Mutations in a minibinder designed against the tunicamycin resistance protein

The binder covered a surface of the tunicamycin resistance protein made of several helices and the edge of a strand, where hydrophobic side chains lay beside acidic ones. It was a 74-residue minibinder with three helices and a loop after the first. All structures and changes in binding described here came from computation, and none was measured.

Target sequence: MIIWINGPFGAGKTALAERLRDRRSKSLIFDPEEIGFVVKETVPMPASGDYQDLPLWRGLTIAAVREIRRNYSQDIIIPMTLVHPDYLTEILDGTRRIDNQLLHIFLTLNEDLLRHRIVNQTMHPDPNRNAEIREWRLANVARCLAARERLPCTTRVLDSGAYTSDELAAMVLDGIDGRT

Starting binder sequence: GEERARELVRFLHSRTARPGSISLGNLTKVLIEAWADYSAEVGMGDSPDYQRLARYLKALLPLAIEELAKAAAQ

Predicted starting complex, target first:
């Protein structure tokens, strides 16, 4: 099975991924943002500065999921913000062709709480890079939260402001019925 | 250059060192194979940008192995 944990930056995607991994033996966390960091070093970024706008990042992400599925029997947990509706459709369709047991989760929460979480996060060990990432995430809060209104009908929306990561993990696993 | 690649490897290691994450070495191998598959699928294997990314990924692998070996010795 593949579990894609979506939502705004700072919504608690990584924490939920870790709680699911702790409760679900034979699972593997893969973060497609790591592909983004490699791409940034080797190809020109679009004017937006967002590597998600590059067809090669979207295609490489799907190809990486395929390669992981070929080499690992574990469930794949993917904590990644992916809110552009066309890119979300492209990647979820590509992922479902690899493993048809795809669960798409979208974490949402109160905007002020989300902004507070972002300002208190450390995302990079270099303070200058950390400040750049923070400002970018803050600039995208409204757009990422608004993406809730355009999600696929099969998406499970969860309130990460109202529930702890342990509670969210229990809710997700109850919906799966203990599958591995 | 090589120093930027080492900085990236150290950064990727810090992200992948969490329990249950794909290891830095396995992530690097996955990306090499995934890139080969993707570039063949889209027919862009001769593009200078795609060739540069392919060479960069292949150069990351020995650096990733070296980084893991240093971490294991500490």
């Amino acid at each position: 099975m593949i579990i894609w944990i979506n939502g705004p930056f700072g919504a608690g995607k990584t924490a939920l991924a870790e709680r699911l991994r702790d409760r679900r033996s034979k699972s593997l966390i893969f973060d497609p943002e790591e592909i983004g960091f490699v791409v940034k070093e080797t190809v020109p970024m679009p004017a937006s500065g967002d590597y998600q706008d590059l067809p090669l990042w979207r295609g490489l992400t799907i190809a990486a999921v395929r390669e992981i599925r070929r080499n690992y029997s574990q469930d794949i947990i993917i904590p990644m913000t992916l809110v552009h509706p066309d890119y979300l459709t492209e990647i979820l369709d590509g992922t479902r062709r690899i493993d048809n047991q795809l669960l798409h989760i979208f974490l949402t929460l109160n905007e002020d709480l989300l902004r507070h979480r972002i300002v208190n996060q450390t995302m990079h060990p270099d303070p200058n890079r950390n400040a750049e990432i923070r400002e970018w995430r803050l600039a995208n809060v409204a757009r990422c939260l608004a993406a809730r209104e355009r999600l696929p009908c099969t998406t499970r929306v969860l309130d990460s402001g109202a529930y702890t990561s342990d509670e969210l993990a229990a809710m997700v696993l109850d919906g799966i019925d203990g599958r591995t | 250059g090589e120093e930027r690649a080492r900085e990236l490897v150290r950064f990727l290691h810090s992200r992948t060192a969490r329990p249950g994450s794909i290891s830095l070495g396995n992530l690097t191998k996955v990306l090499i194979e995934a890139w080969a598959d993707y570039s063949a699928e889209v027919g862009m294997g001769d593009s200078p940008d795609y060739q540069r990314l392919a060479r960069y990924l292949k150069a990351l692998l020995p650096l990733a192995i070296e980084e893991l070996a240093k971490a294991a010795a500490q």

Each candidate carried one or two binder mutations and was compared with the template, the best design up to that point.

The first candidate, A34I + E41R, was expected to bind far more weakly than the template and was set aside. Binder A34, in the second helix, had rested against target A63 and A64, while binder E41 only grazed target R66. The candidate could not be placed reliably on the target. Isoleucine may have crowded a close fit between helices, or arginine may have repelled target R66, but the two effects were not separated.

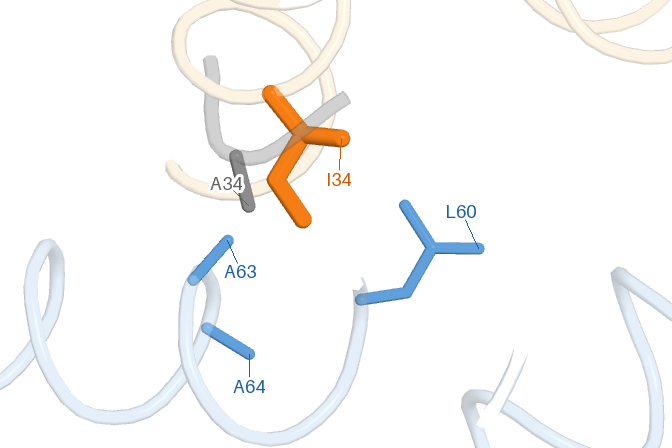
A34I is shown with target L60, A63 and A64, with the old side chain in gray, the new one in orange and target residues in blue. Only one of the repeated predictions is pictured each time, with dashes for its possible hydrogen bonds; the text follows the consensus of the predictions, so the two can differ.

Y38L was compared with the template, and its predicted binding was judged about equivalent. The tyrosine, in the second helix, had lain against target L56 and G59, whereas leucine met target G59 and L60. Binder F11 also lost touch with target H124. An aliphatic side chain apparently served this nonpolar patch as well as a ring, and the template was kept.

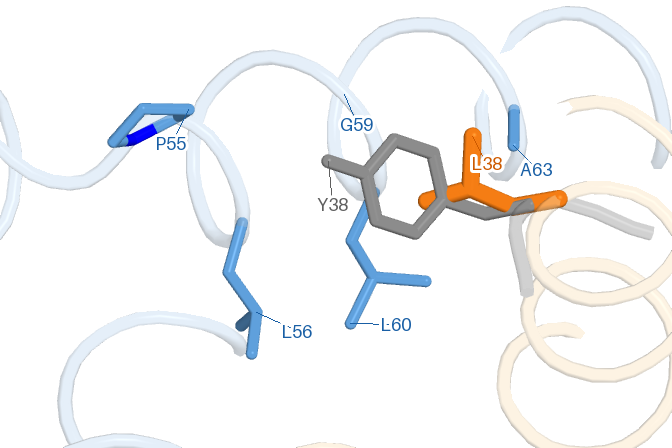
Y38L is shown with target P55, L56, G59, L60 and A63.

For R4Y, the modelled interface bound far worse. Binder R4, near the start of the first helix, had formed a salt bridge with target E41, and its replacement left no dependable model of the complex. Neutral tyrosine cannot form that ion pair, which suggested that the charge helped anchor this end of the helix.

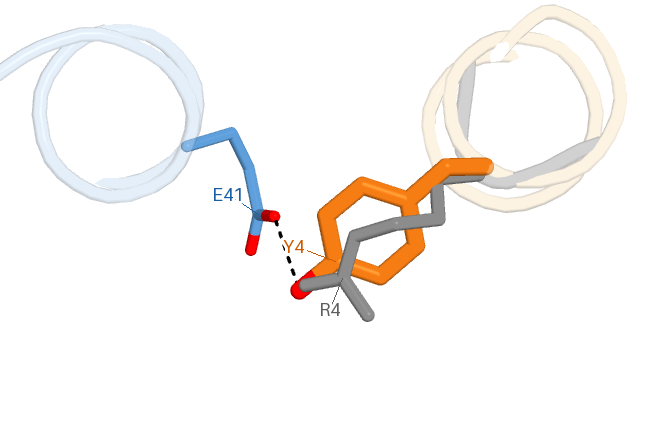
R4Y is shown with target E41.

L12F + V30A gave a large predicted loss of affinity. Binder L12, in the first helix, had contacted target E34, and binder V30, in the second, had nestled among target A64, E67 and I68. The docking of the candidate was uncertain. Phenylalanine may have been too bulky, or alanine too small to fill the space left by valine.

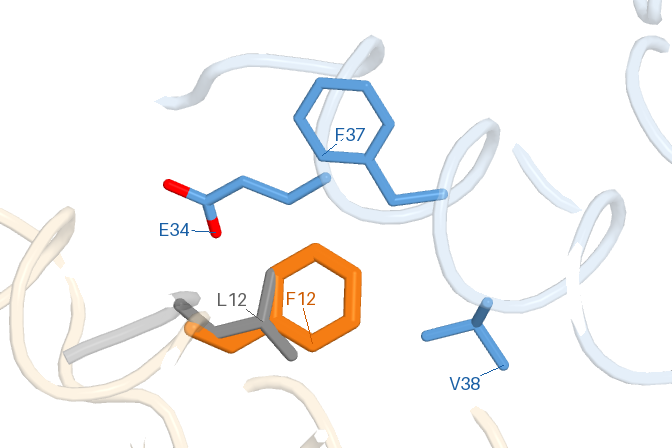
L12F is shown with target E34, F37 and V38.

One would expect the next candidate, F11S + N26R, to bind much more weakly than the template. Binder F11, in the first helix, had leaned on target F37, H124 and P125, and binder N26, in the second, had hydrogen-bonded to target Y72. No trustworthy arrangement emerged for the mutant. Loss of the aromatic surface and disruption of a short polar contact were both plausible causes.

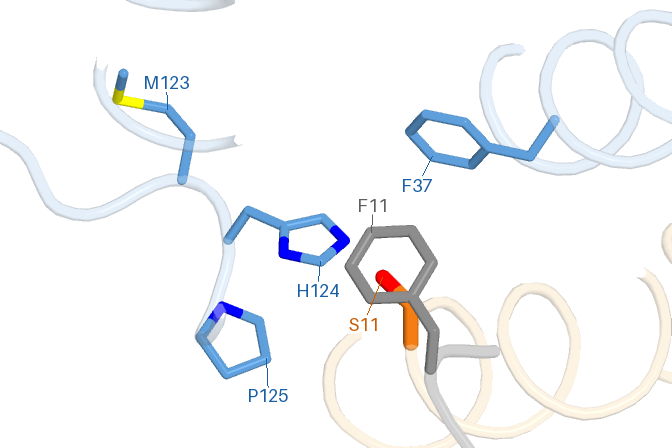
F11S is shown with target F37, M123, H124 and P125, with the candidate laid onto the earlier design's pose.

The predicted binding of R15Q + L31M was judged far worse. Binder R15, in the first helix, had made salt bridges with target D31, E33 and E34 and lain against target F37. Binder L31, in the second helix, had contacted target I35. The candidate's position on the target was unresolved. Glutamine lacks the charge to complement the acidic cluster, although the more flexible methionine could also have contributed.

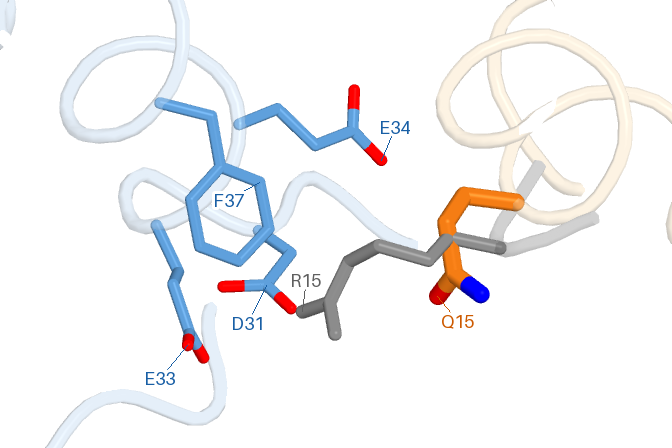
R15Q is shown with target D31, E33, E34 and F37.

For Y56H + L57I, the modelled interface bound better, and this candidate became the template. In the third helix, binder Y56 had covered target V38, E41 and T42, while histidine met only T42. Binder L57 had rested on target V38, which isoleucine scarcely reached. The reduced contact did not explain the gain, and neither mutation could be credited alone.

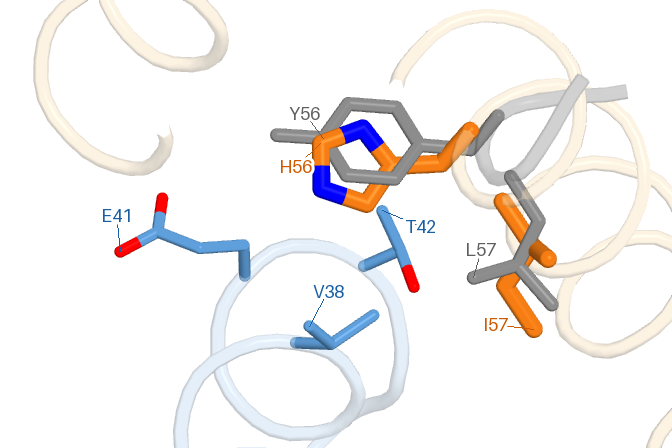
Y56H + L57I is shown with target V38, E41 and T42.

S21Y brought a predicted gain of affinity and was carried forward. The serine, in the binder's loop, had only brushed target L28 and I29. Tyrosine lay against target E18 and I29 and hydrogen-bonded to E18. Its length, nonpolar ring and polar tip probably suited a site where a hydrophobic strand residue neighboured an acidic helix residue.

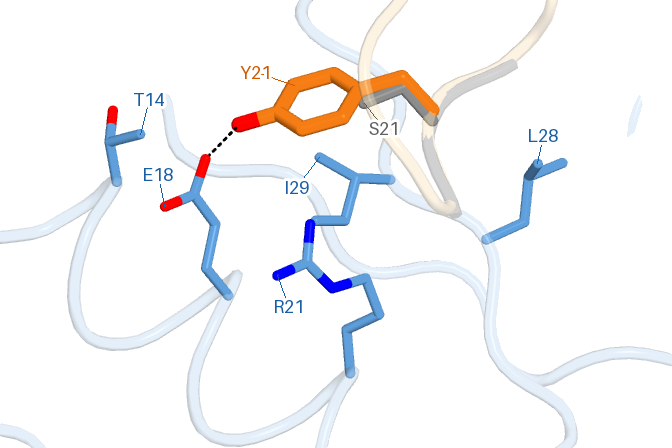
S21Y is shown with target T14, E18, R21, L28 and I29.

R15M was expected to bind far more weakly than the template. Methionine preserved the packing that arginine had made against target E34 and F37, but the salt bridges to target D31, E33 and E34 disappeared. Binder W35 also lost contact with target L60. This single mutation pointed to positive charge as the essential feature of position 15, in agreement with the earlier glutamine candidate.

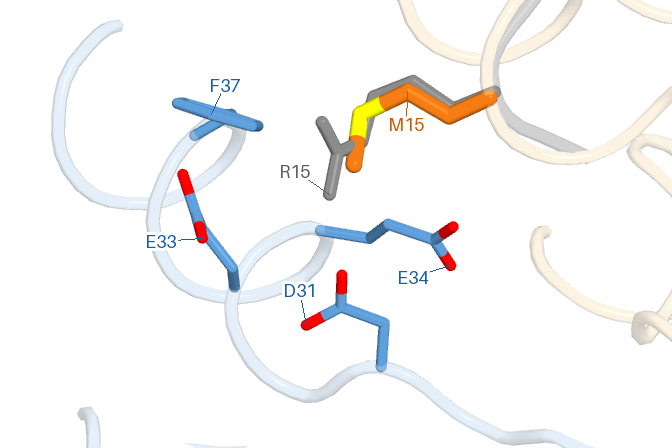
R15M is shown with target D31, E33, E34 and F37.

L68D was compared with the template, its predicted binding was judged better, and it was adopted. Neither leucine nor aspartate made lasting contact with the target from this position in the third helix. Elsewhere, binder L8 shifted from target F37 and V38 to target E41, binder L12 gained target F37, and binder T16 gained target E34. Binder N26 no longer packed against target Y72. The effect was presumably indirect, and these shifts did not establish its cause.

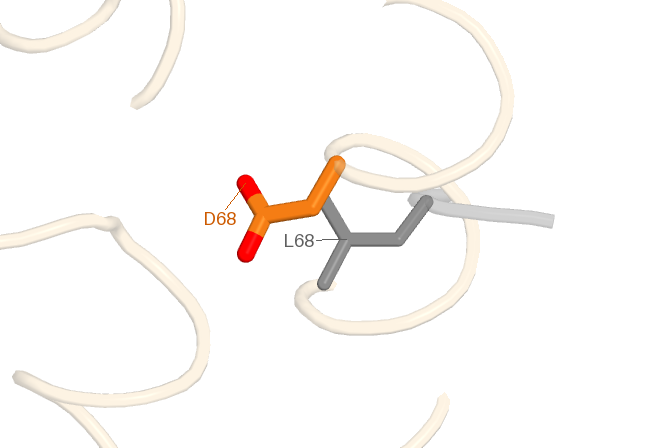
L68D is shown, with no target residue close enough to be drawn.

For Y21A + L31N, the modelled interface bound worse. Alanine gave up the loop tyrosine's hydrogen bond to target E18 and its packing on target E18 and I29. Asparagine only skimmed target I35, where leucine had packed, and target A64. Binder A34 and W35 gained contacts, while I22, N26 and V30 lost some, including the hydrogen bond to target Y72. The result fitted the earlier benefit of tyrosine, but a polar residue facing target I35 may have shared the responsibility.

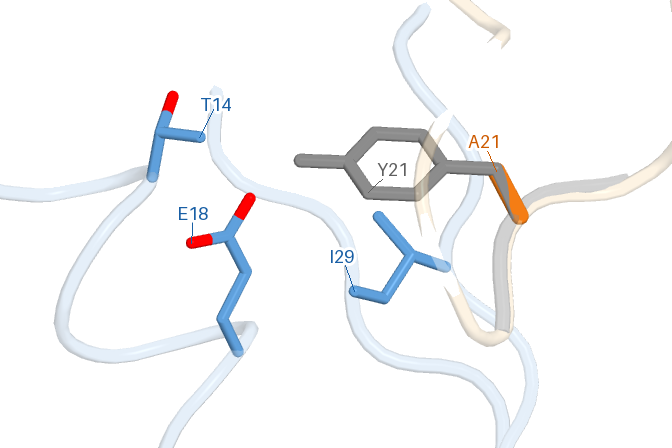
Y21A is shown with target T14, E18 and I29.

R18D produced essentially no change in predicted affinity and was not retained. The loop arginine had formed a salt bridge with target E18. Aspartate sat near that like charge but paired with target R21 instead. With both charges available on the target, either sign could apparently find a partner.

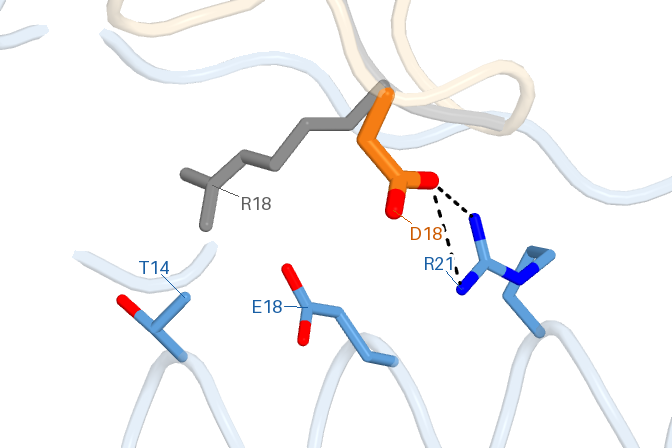
R18D is shown with target T14, E18 and R21.

One would expect L27K + L53W to bind much more weakly than the template. Binder L27, in the second helix, had contacted target F30 and E34. Lysine kept the E34 contact and added a salt bridge there, but lost F30. In the third helix, L53 had touched target V39, whereas tryptophan met target L60. Packing by binder R15 and T16 on target E34, and by binder V30 on target E67, was also lost. A charge beside hydrophobic surface or an oversized ring may have unsettled the fit.

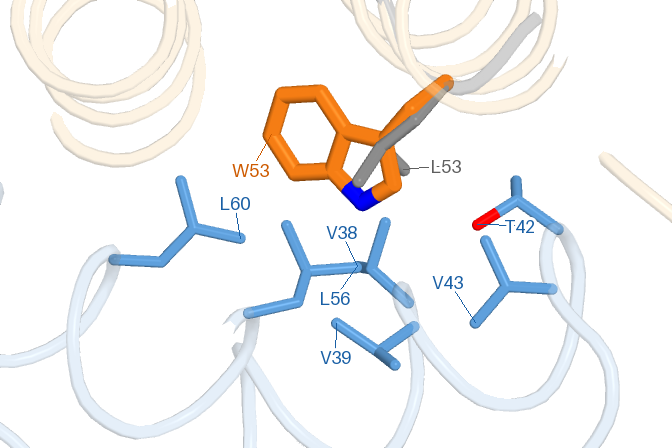
L53W is shown with target V38, V39, T42, V43, L56 and L60.

The predicted binding of G20N was judged about equivalent, and the template stood. The loop glycine had made a main-chain hydrogen bond with the backbone of target I29. Asparagine preserved it and added contact with target R21. The useful interaction here probably belonged to the backbone.

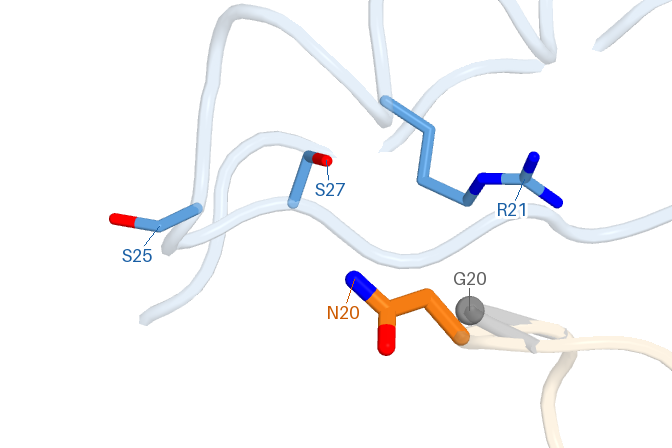
G20N is shown with target R21, S25 and S27.

For W35N, the modelled interface bound much as before, and the mutation was not kept. The tryptophan, in the second helix, had covered target L56 and L60, while asparagine reached only L60. Binder Y50 and L53 came into contact with target L56, perhaps compensating for the missing ring.

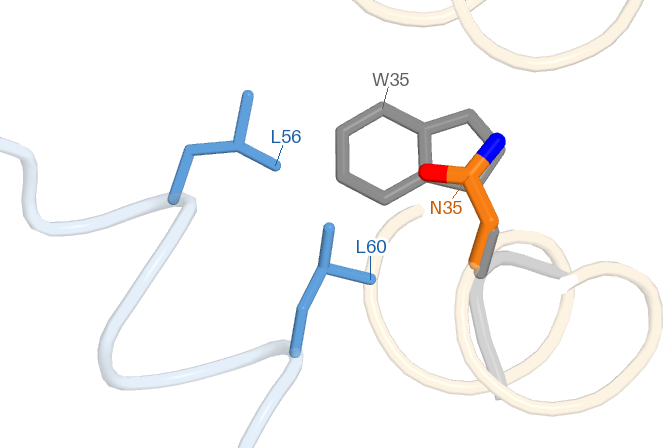
W35N is shown with target L56 and L60.

E33W left predicted affinity about unchanged and was passed over. Both glutamate and tryptophan lay against target E67 from the second helix, and binder L8 regained contact with target F37. Removing an acid from beside another acid brought no evident benefit, suggesting a permissive position.

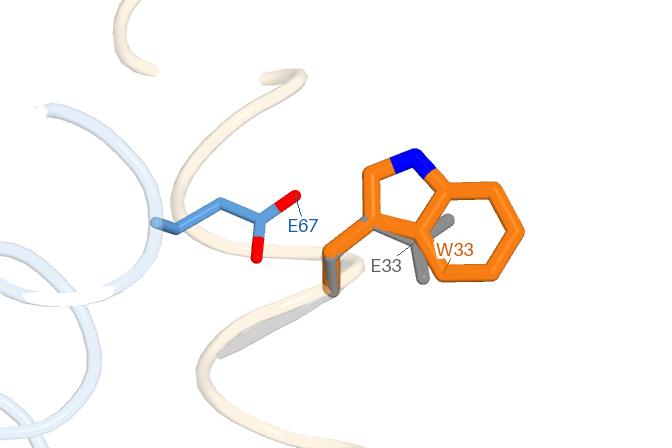
E33W is shown with target E67.

F11I + Y38W was expected to bind more weakly than the template. Binder F11 had packed against target F37, whereas isoleucine merely grazed target H124. Tryptophan retained the tyrosine's contacts with target L56 and G59 and added target P55. Binder L8 and Y50 gained contacts, but R15 and T16 lost packing on target E34, and I22 on target F30. Loss of the ring at position 11 would also fit the earlier serine candidate, although neither candidate isolated it.

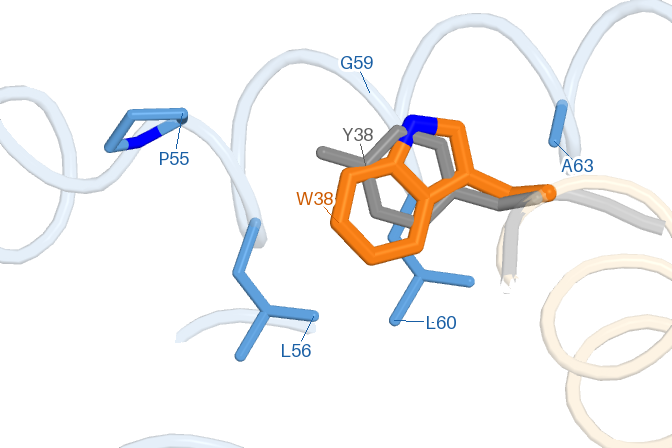
Y38W is shown with target P55, L56, G59, L60 and A63.

The best design overall carried S21Y + Y56H + L57I + L68D. It was predicted to bind far better than the starting design, and its interface was modelled with confidence.

Final binder sequence: GEERARELVRFLHSRTARPGYISLGNLTKVLIEAWADYSAEVGMGDSPDYQRLARHIKALLPLAIEEDAKAAAQ

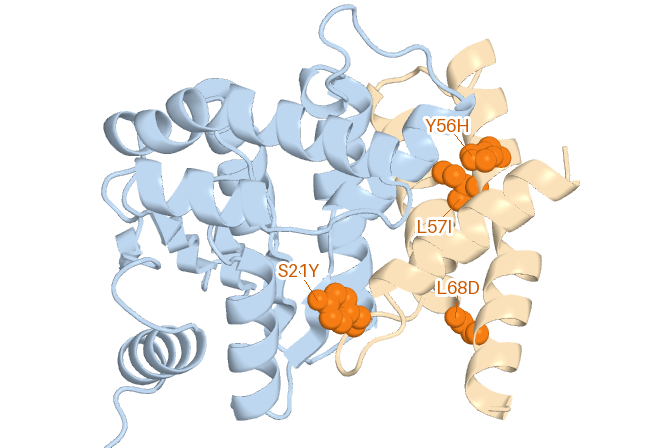
The final complex is shown with the target in pale blue, the binder in pale orange and the side chains that differ from the start as orange spheres.

The predictions most clearly favored arginine at binder position 15, facing target D31, E33 and E34, arginine at position 4, facing target E41, and tyrosine at position 21, spanning target E18 and I29. The loop backbone at positions 20 and 22 paired with target I29. On evidence from paired mutations only, they also favored an aromatic ring at position 11 against target F37, aliphatic side chains at 12, 27, 30, 31 and 53, and a small residue at 34 against target A63 and A64. Histidine at 56 with isoleucine at 57, and aspartate at 68, were preferred for reasons that remained unclear. Binder positions 18, 20, 33, 35 and 38 each tolerated a substitution without gain. The predictions argued against neutralizing the arginines at 4 and 15 and, less certainly, against adding polarity or bulk, or removing nonpolar surface, where the binder fitted closely against the target's hydrophobic residues.